Substitutions in a minibinder against malonate decarboxylase acyl carrier protein

The target was the acyl carrier protein of malonate decarboxylase from Neisseria sp. 3986, and the binder was a helical miniprotein of 84 residues.

Target sequence: MERFSFSMPAAGTARRHAAAGCVASGDLEILLEPAAGGCLHITVMSSVNGGRARWRALFERALSDRAVPAGRVEIHDFGATPGVVRLRLAQIFTEAGV

Starting binder: SRLEFRAGMLQKLIRGLKKQKAKKSDVKSVENYLKQYVKVAEKAIAAKAAGDEAEAKKNEEKARKIAKKALQEIRKINKKLENQ

Co-folded model of the target and the binder:
Amino acid sequence: MERFSFSMPAAGTARRHAAAGCVASGDLEILLEPAAGGCLHITVMSSVNGGRARWRALFERALSDRAVPAGRVEIHDFGATPGVVRLRLAQIFTEAGV
Amino acid sequence: SRLEFRAGMLQKLIRGLKKQKAKKSDVKSVENYLKQYVKVAEKAIAAKAAGDEAEAKKNEEKARKIAKKALQEIRKINKKLENQ
């Protein structure tokens, strides 16, 4: 597994902890923990090496046109496609009351 | 591993329910799912260490189903909290 870390400015809060993907597909598991502060911190543990730039580009494209909550996102990836990642991010923000 | 990540995830979700002041009985229900999950996950880990891939896979699937039920229960609890 390879670890990637990212940060981005936040514009609001999530109401609750939320998880998505872990038992439905097995290709991506994601957890959101709300926290105080002005940033969303994203950690990716991926079975696919060398993907730092791809993950950065994905987050920039998926999250640039929405408010993201302050806190931490933990992603455990086993080869999810970009479409699945975008879907799980949307699901987890909805579940968390963003 | 997936088994360990899922255990940590459920623990963090339980902490989140407590922070939101969910009913103690609701929190206990999810804690019971986590206990069941850990018991089965330990069986899967032991079987894998023993080279019994069939038994490991069986227990991994059982653990996955318990985690799914725990997440479904958490969603129900969150909905109740939203309506209060």
């Amino acid at each position: 597994m390879e670890r990637f870390s990212f940060s981005m400015p936040a514009a609001g809060t999530a109401r609750r902890h939320a998880a998505a993907g872990c038992v439905a597909s097995g290709d991506l598991e994601i957890l959101l923990e709300p926290a105080a502060g002005g940033c969303l911190h994203i950690t990716v543990m991926s079975s696919v090496n060398g993907g730092r730039a791809r993950w950065r580009a994905l987050f920039e494209r998926a999250l640039s046109d929405r408010a993201v909550p302050a806190g931490r996102v933990e992603i455990h990836d086993f080869g999810a496609t970009p479409g699945v990642v975008r879907l799980r991010l949307a699901q987890i923000f909805t579940e968390a009351g963003v | 591993s997936r088994l360990e990540f899922r255990a940590g995830m459920l623990q963090k979700l339980i902490r989140g329910l407590k922070k939101q002041k969910a009913k103690k009985s609701d929190v206990k229900s999810v804690e019971n799912y986590l206990k069941q999950y850990v018991k089965v996950a330990e069986k899967a880990i032991a079987a894998k260490a023993a080279g019994d891939e069939a038994e490991a896979k069986k227990n991994e699937e059982k653990a996955r189903k318990i985690a799914k039920k725990a997440l479904q229960e958490i969603r129900k609890i969150n909905k109740k909290l939203e309506n209060q």

The site on the target spanned strand residues A18 to A20, E29 to L31, E33, E74 and H76, loop residues R15 to H17, C22 to A24, G26 and F78, and helix residues Q91 and E95. The binder faced it with its first and third helices. All structures and outcomes here were computed rather than measured, and real binding may differ. Each step made substitutions in the running best, initially the starting binder.

1. Introducing K12E/R64K/R75K/E82S into the binder sharply lowered its predicted affinity. In the first helix, K12 had formed salt bridges with target E33 and E74, whereas glutamate put a like charge beside E33. In the third helix, K64 lost arginine's hydrogen bond to the target V23 backbone, and K75 and S82 gave up the pairings with target E95 and R16. Poorer charge matching probably contributed, though no single substitution could be blamed.

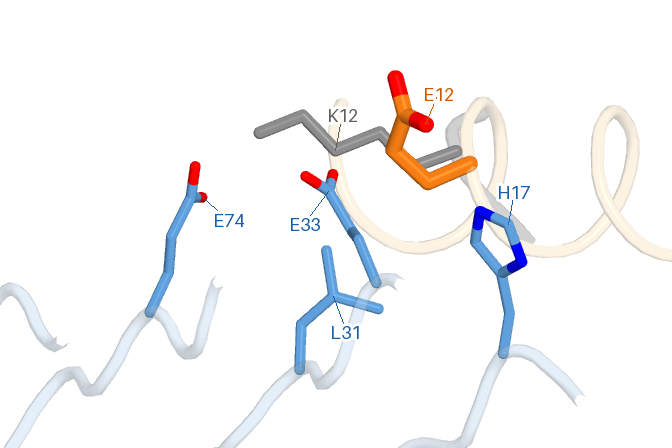
K12E near target H17, L31, E33 and E74, with the old side chain gray, the new one orange and target residues blue. Each close-up shows one of several predicted models, with close polar atoms joined by dashes; some don't hold up in repeat predictions, and the text doesn't count them.

2. With R6A/R75F in place, the binder was predicted to underperform the running best. R6 had hydrogen-bonded to the backbone of target C22 and formed a salt bridge with E29; alanine, short and uncharged, only grazed target V23 and A24. F75 still lay against target E95 but could not pair with its charge. Binder E82 also lost its salt bridge to target R16.

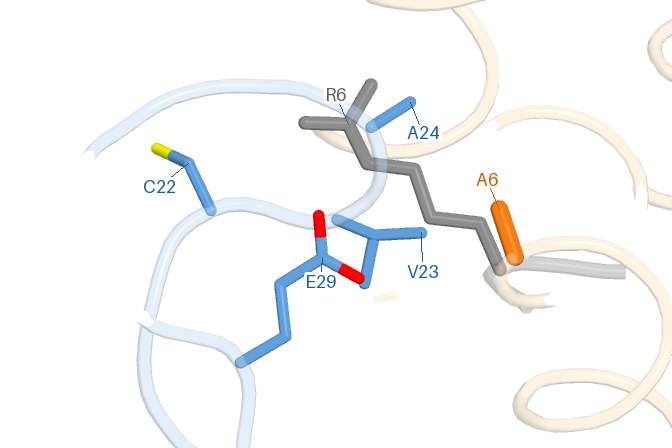
R6A with target C22, V23, A24 and E29.

3. The M9Q/Q20T/R64K/E82S variant was expected to bind far less avidly than the running best. M9 had nestled among target A19, C22 and L31, a nonpolar patch suited to methionine, and the polar glutamine kept only L31. T20 and S82 largely withdrew from target R16, and K64 left target V23. The interface thinned along both helices, which probably explained the drop.

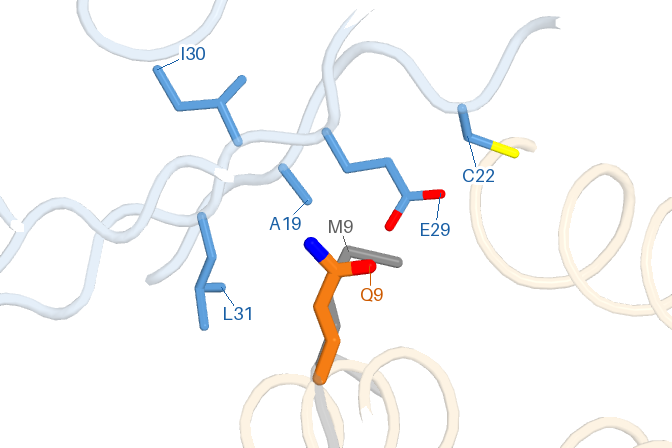
M9Q with target A19, C22, E29, I30 and L31.

4. Introducing R6Q/Q20R lowered the predicted affinity. Q6 hydrogen-bonded to target E29 but lost arginine's salt bridge and its bond to the C22 backbone. Binder R20 rested against target R16, as glutamine had, now with like charges close together. Together with step 2, this suggested that position 6 preferred arginine, although the effect of Q20R was not separated.

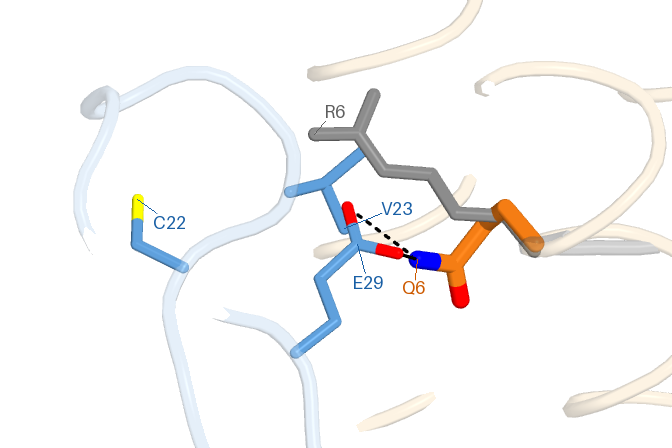
R6Q with target C22, V23 and E29.

5. With R75E/E82L in place, the modelled binder fell far short of the running best. E75 set a negative charge near target E95, where arginine had offered a complementary one. L82 only brushed target R16 and could not replace glutamate's salt bridge. Repulsion at one position and lost attraction at the other were the likely causes.

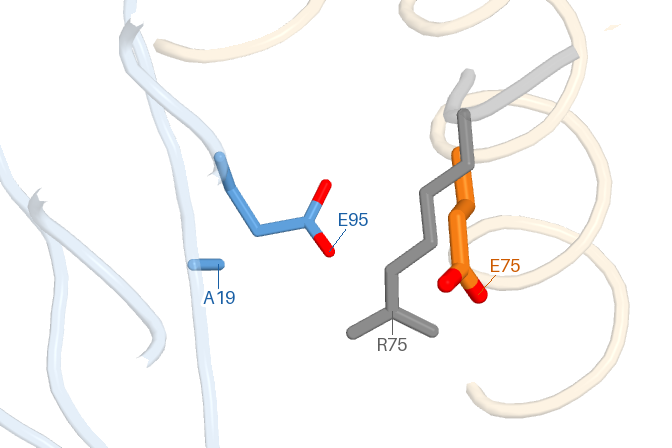
R75E with target A19 and E95.

6. The S1G/L13Y variant was predicted to bind less avidly than the running best. S1 had scarcely reached target H76, and glycine made no lasting contact. L13 had fitted against target H17, A18 and L31, while tyrosine traded H17 for A19. The binder shifted, with its R2 leaving target G26 and its F5 leaving target E29, perhaps to accommodate the larger ring.

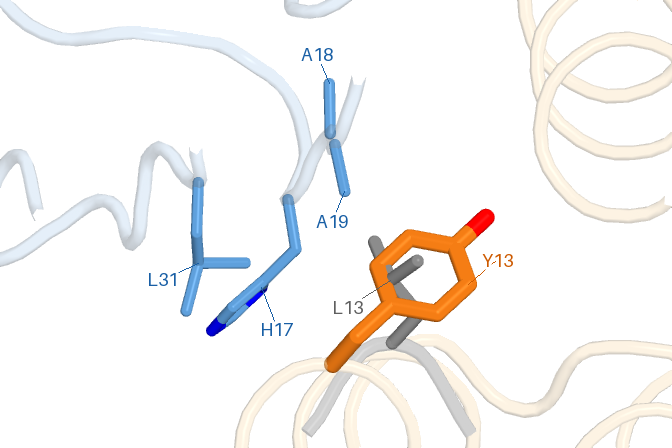
L13Y with target H17, A18, A19 and L31.

7. Introducing R2V/F5Y/M9I/R64V greatly lowered the predicted affinity, and the binder could not be placed reliably. R2 and R64 had donated hydrogen bonds to the backbone of target G26 and V23, which valine side chains cannot do. F5 had lain against target E29 and H76, and M9 against the nonpolar patch. Without a dependable pose, the new contacts were unknown.

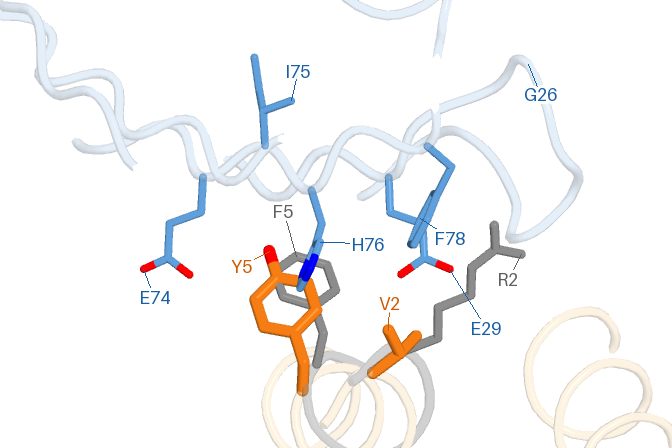
R2V and F5Y with target G26, E29, E74, H76 and F78.

8. With K12E/L13N/A67I/E82Y in place, the binder was predicted to underperform the running best by a wide margin, and its position was uncertain. The substitutions reversed the charge that had faced target E33 and E74, made a nonpolar contact with target L31 polar, enlarged a residue near target V23 and removed the acid beside target R16. Any of these might have contributed.

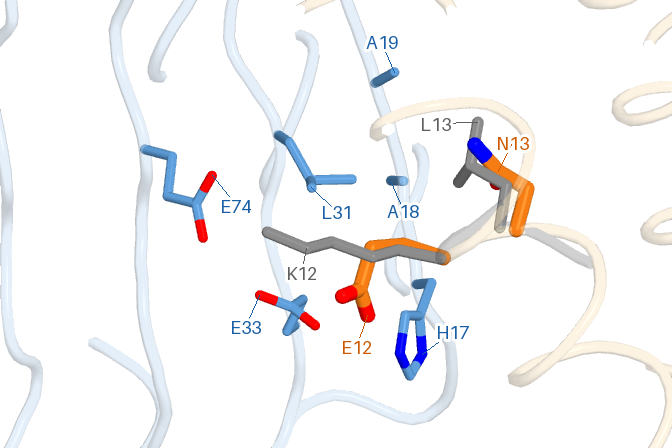
L13N and K12E, overlaid on the earlier design's pose, with target H17, A18, A19, L31, E33 and E74.

9. The F5Q/R6Q/R75Y/E82A variant was expected to bind much less avidly than the running best. Again no trustworthy arrangement emerged. Binder R6, R75 and E82 had paired with target E29, E95 and R16, respectively. Neutralizing them all while removing the F5 ring plausibly left too little to hold the helices in place.

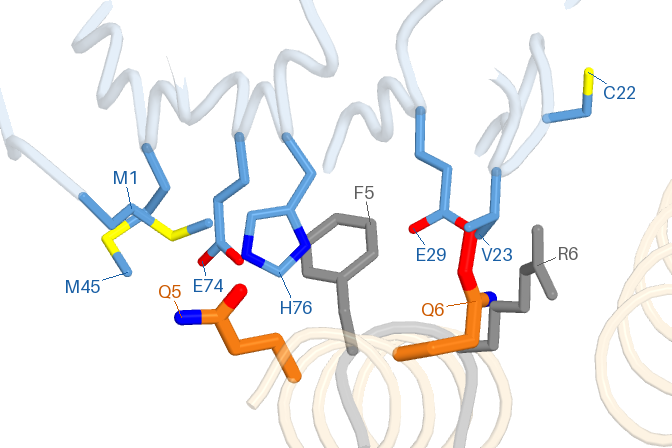
R6Q and F5Q with target C22, V23, E29, E74 and H76.

10. Introducing R2F/L13S/N78R/E82A cut the predicted affinity steeply and left the binding mode unresolved. F2 could not make arginine's hydrogen bond to target G26, and S13 offered little to cover target L31. N78 and E82 had both touched target R16, so adding a positive charge there while removing the negative one may also have hurt.

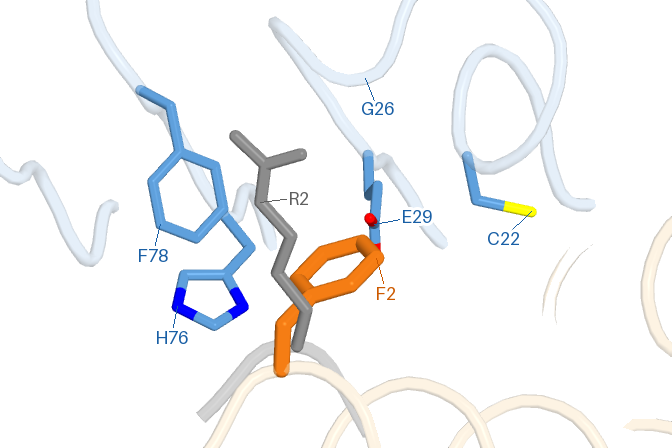
R2F, overlaid on the earlier design's pose, with target G26, E29, H76 and F78.

11. With R2F/F5I/R64I/A67Q in place, the binder was computed to underperform the running best. F2 contacted target M1, H76 and F78 but lost G26, and I5 kept target H76 but not E29. I64 could not hydrogen-bond to target V23, although Q67 gained a bond to target E29. The pose moved and binder M9 left target A19 and C22, so the new contacts apparently failed to compensate.

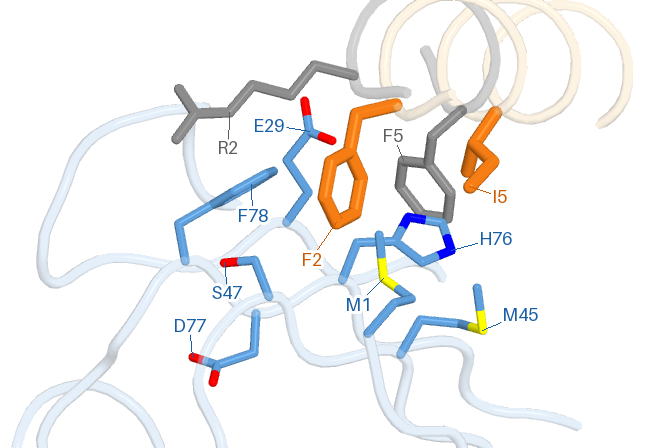
R2F and F5I with target M1, E29, H76 and F78.

12. The K19E/E82D variant was predicted to bind more avidly than the running best and took its place. Binder E19 only grazed target H17, where lysine had made no lasting contact. D82 formed salt bridges with both target R15 and R16, whereas glutamate had paired with R16 alone. Elsewhere, binder R15 paired with target E33, and binder N78 hydrogen-bonded to target E95 as binder R75 lost its salt bridge there. Both substitutions probably suited the basic target loop, but neither was tested alone.

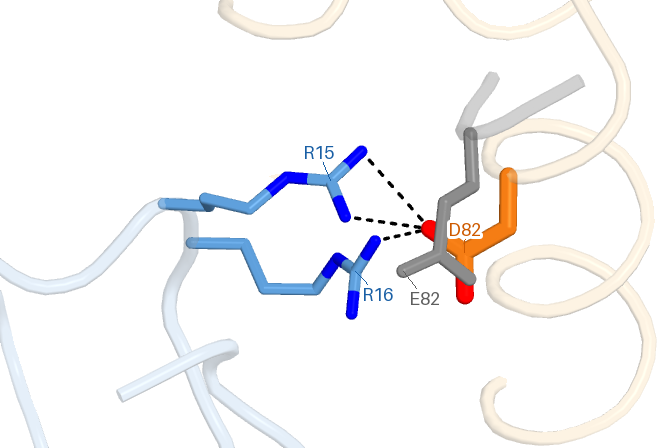
E82D with target R15 and R16.

13. Introducing F5E/K68S into this new running best lowered its predicted affinity. F5 had spread across target E29, E74 and H76, while glutamate kept only a hydrogen bond to H76. S68 gained a contact with target C22, but binder R15 lost its pairing with target E33. A small acid was probably a poor replacement for a broad ring on this acidic surface.

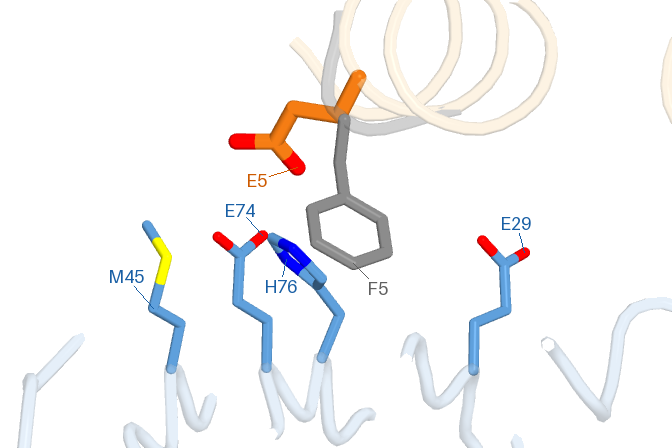
F5E with target E29, M45, E74 and H76.

14. With Q20R/E53Y/K68Q/K79R in place, the binder was predicted to outperform the running best, and all four were carried forward. Q68 hydrogen-bonded to the target C22 backbone, where lysine had made no stable contact, and binder R75 regained its salt bridge with target E95. Y53 and R79 stayed clear of the target. Binder R20 lost glutamine's hydrogen bond to target R16 and sat near the like charges of target R15 and R16. This was evidently tolerable, which pointed toward R6Q as the main liability in step 4.

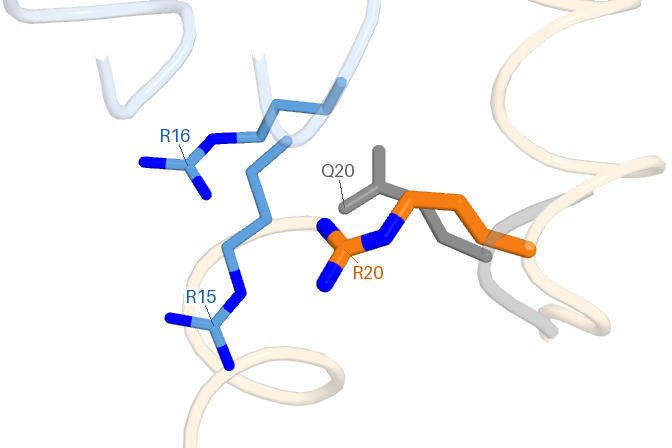
Q20R with target R15 and R16.

15. The K23S/Y37F/N59H/I74V variant was expected to bind more avidly still and became the running best. These positions, in a binder loop and the second and third helices, made no lasting target contact before or after, so direct contacts did not explain the gain. The helices may have settled differently: binder R2 gained contact with target G26, binder L71 reached target A19, and binder R64 hydrogen-bonded to the target C22 backbone.

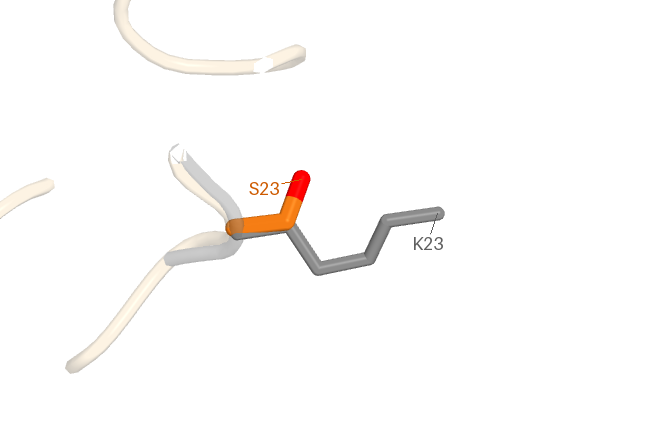
K23S, with no target residue near enough to be drawn.

16. Introducing S1Y/L13S lowered the predicted affinity substantially. Y1 gained a contact with target M1. L13, however, had covered target H17, A18, A19 and L31, and serine barely reached A19, which binder M9 also lost. As in the earlier variants at position 13, giving up leucine's size and nonpolar shape was a likely cost.

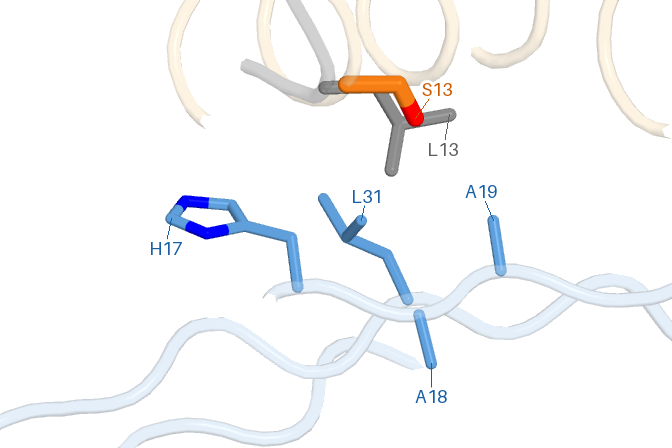
L13S with target H17, A18, A19 and L31.

17. With R2I/L71F in place, the binder was predicted to fall well behind the running best. I2 touched target H76 and F78 but lacked arginine's hydrogen bond to the G26 backbone and its salt bridge with E29. F71 kept target A19 and C22 but lost A20. Both the missing polar bonds and a poorer fit of the ring may have mattered.

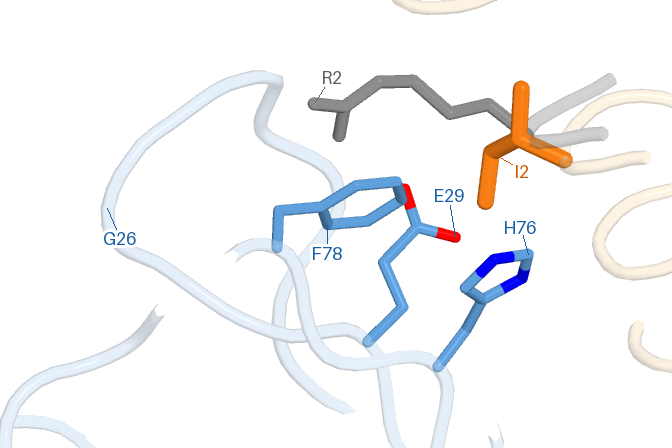
R2I with target G26, E29, H76 and F78.

The best design overall came from step 15 and combined K19E/E82D, Q20R/E53Y/K68Q/K79R and K23S/Y37F/N59H/I74V. It was predicted to bind far better than the starting binder, with a confidently modelled interface.

Final binder: SRLEFRAGMLQKLIRGLKERKASKSDVKSVENYLKQFVKVAEKAIAAKAAGDYAEAKKHEEKARKIAQKALQEVRKINRKLDNQ

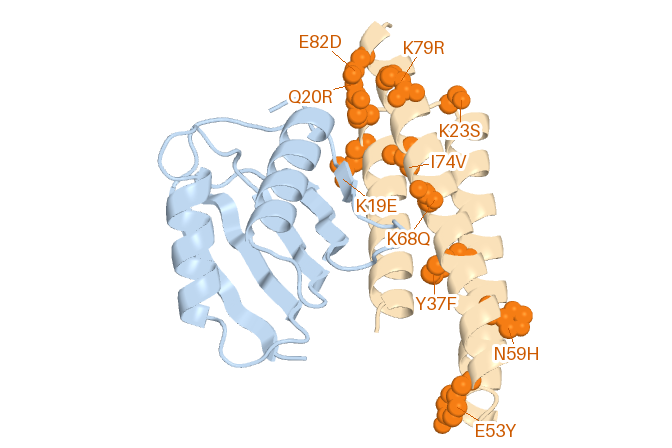
The final complex, with the target pale blue, the binder pale orange and side chains that differ from the start as orange spheres.

The predictions favored a nonpolar center bordered by matched charges, although grouped substitutions left each position's share uncertain. In the center, they favored binder M9 and L13 over target A19 and L31, binder L71 against target A19, A20 and C22, and the F5 ring across target E29, E74 and H76. Around it, they favored arginines at binder positions 2 and 6 for target E29, with R2 also bonding to the G26 backbone, and binder K12 and R15 for target E33, with K12 also reaching E74. In the third helix, they favored R64 at the target's C22 to A24 loop, R75 beside target E95, and an acid at position 82 for target R16, aspartate in the best design. They disfavored acids at binder positions 5, 12 and 75, polar replacements at 9 and 13, aromatic rings at 13 and 71, a neutral residue at 82, and swapping the arginines at 2, 6, 64 or 75 for other side chains.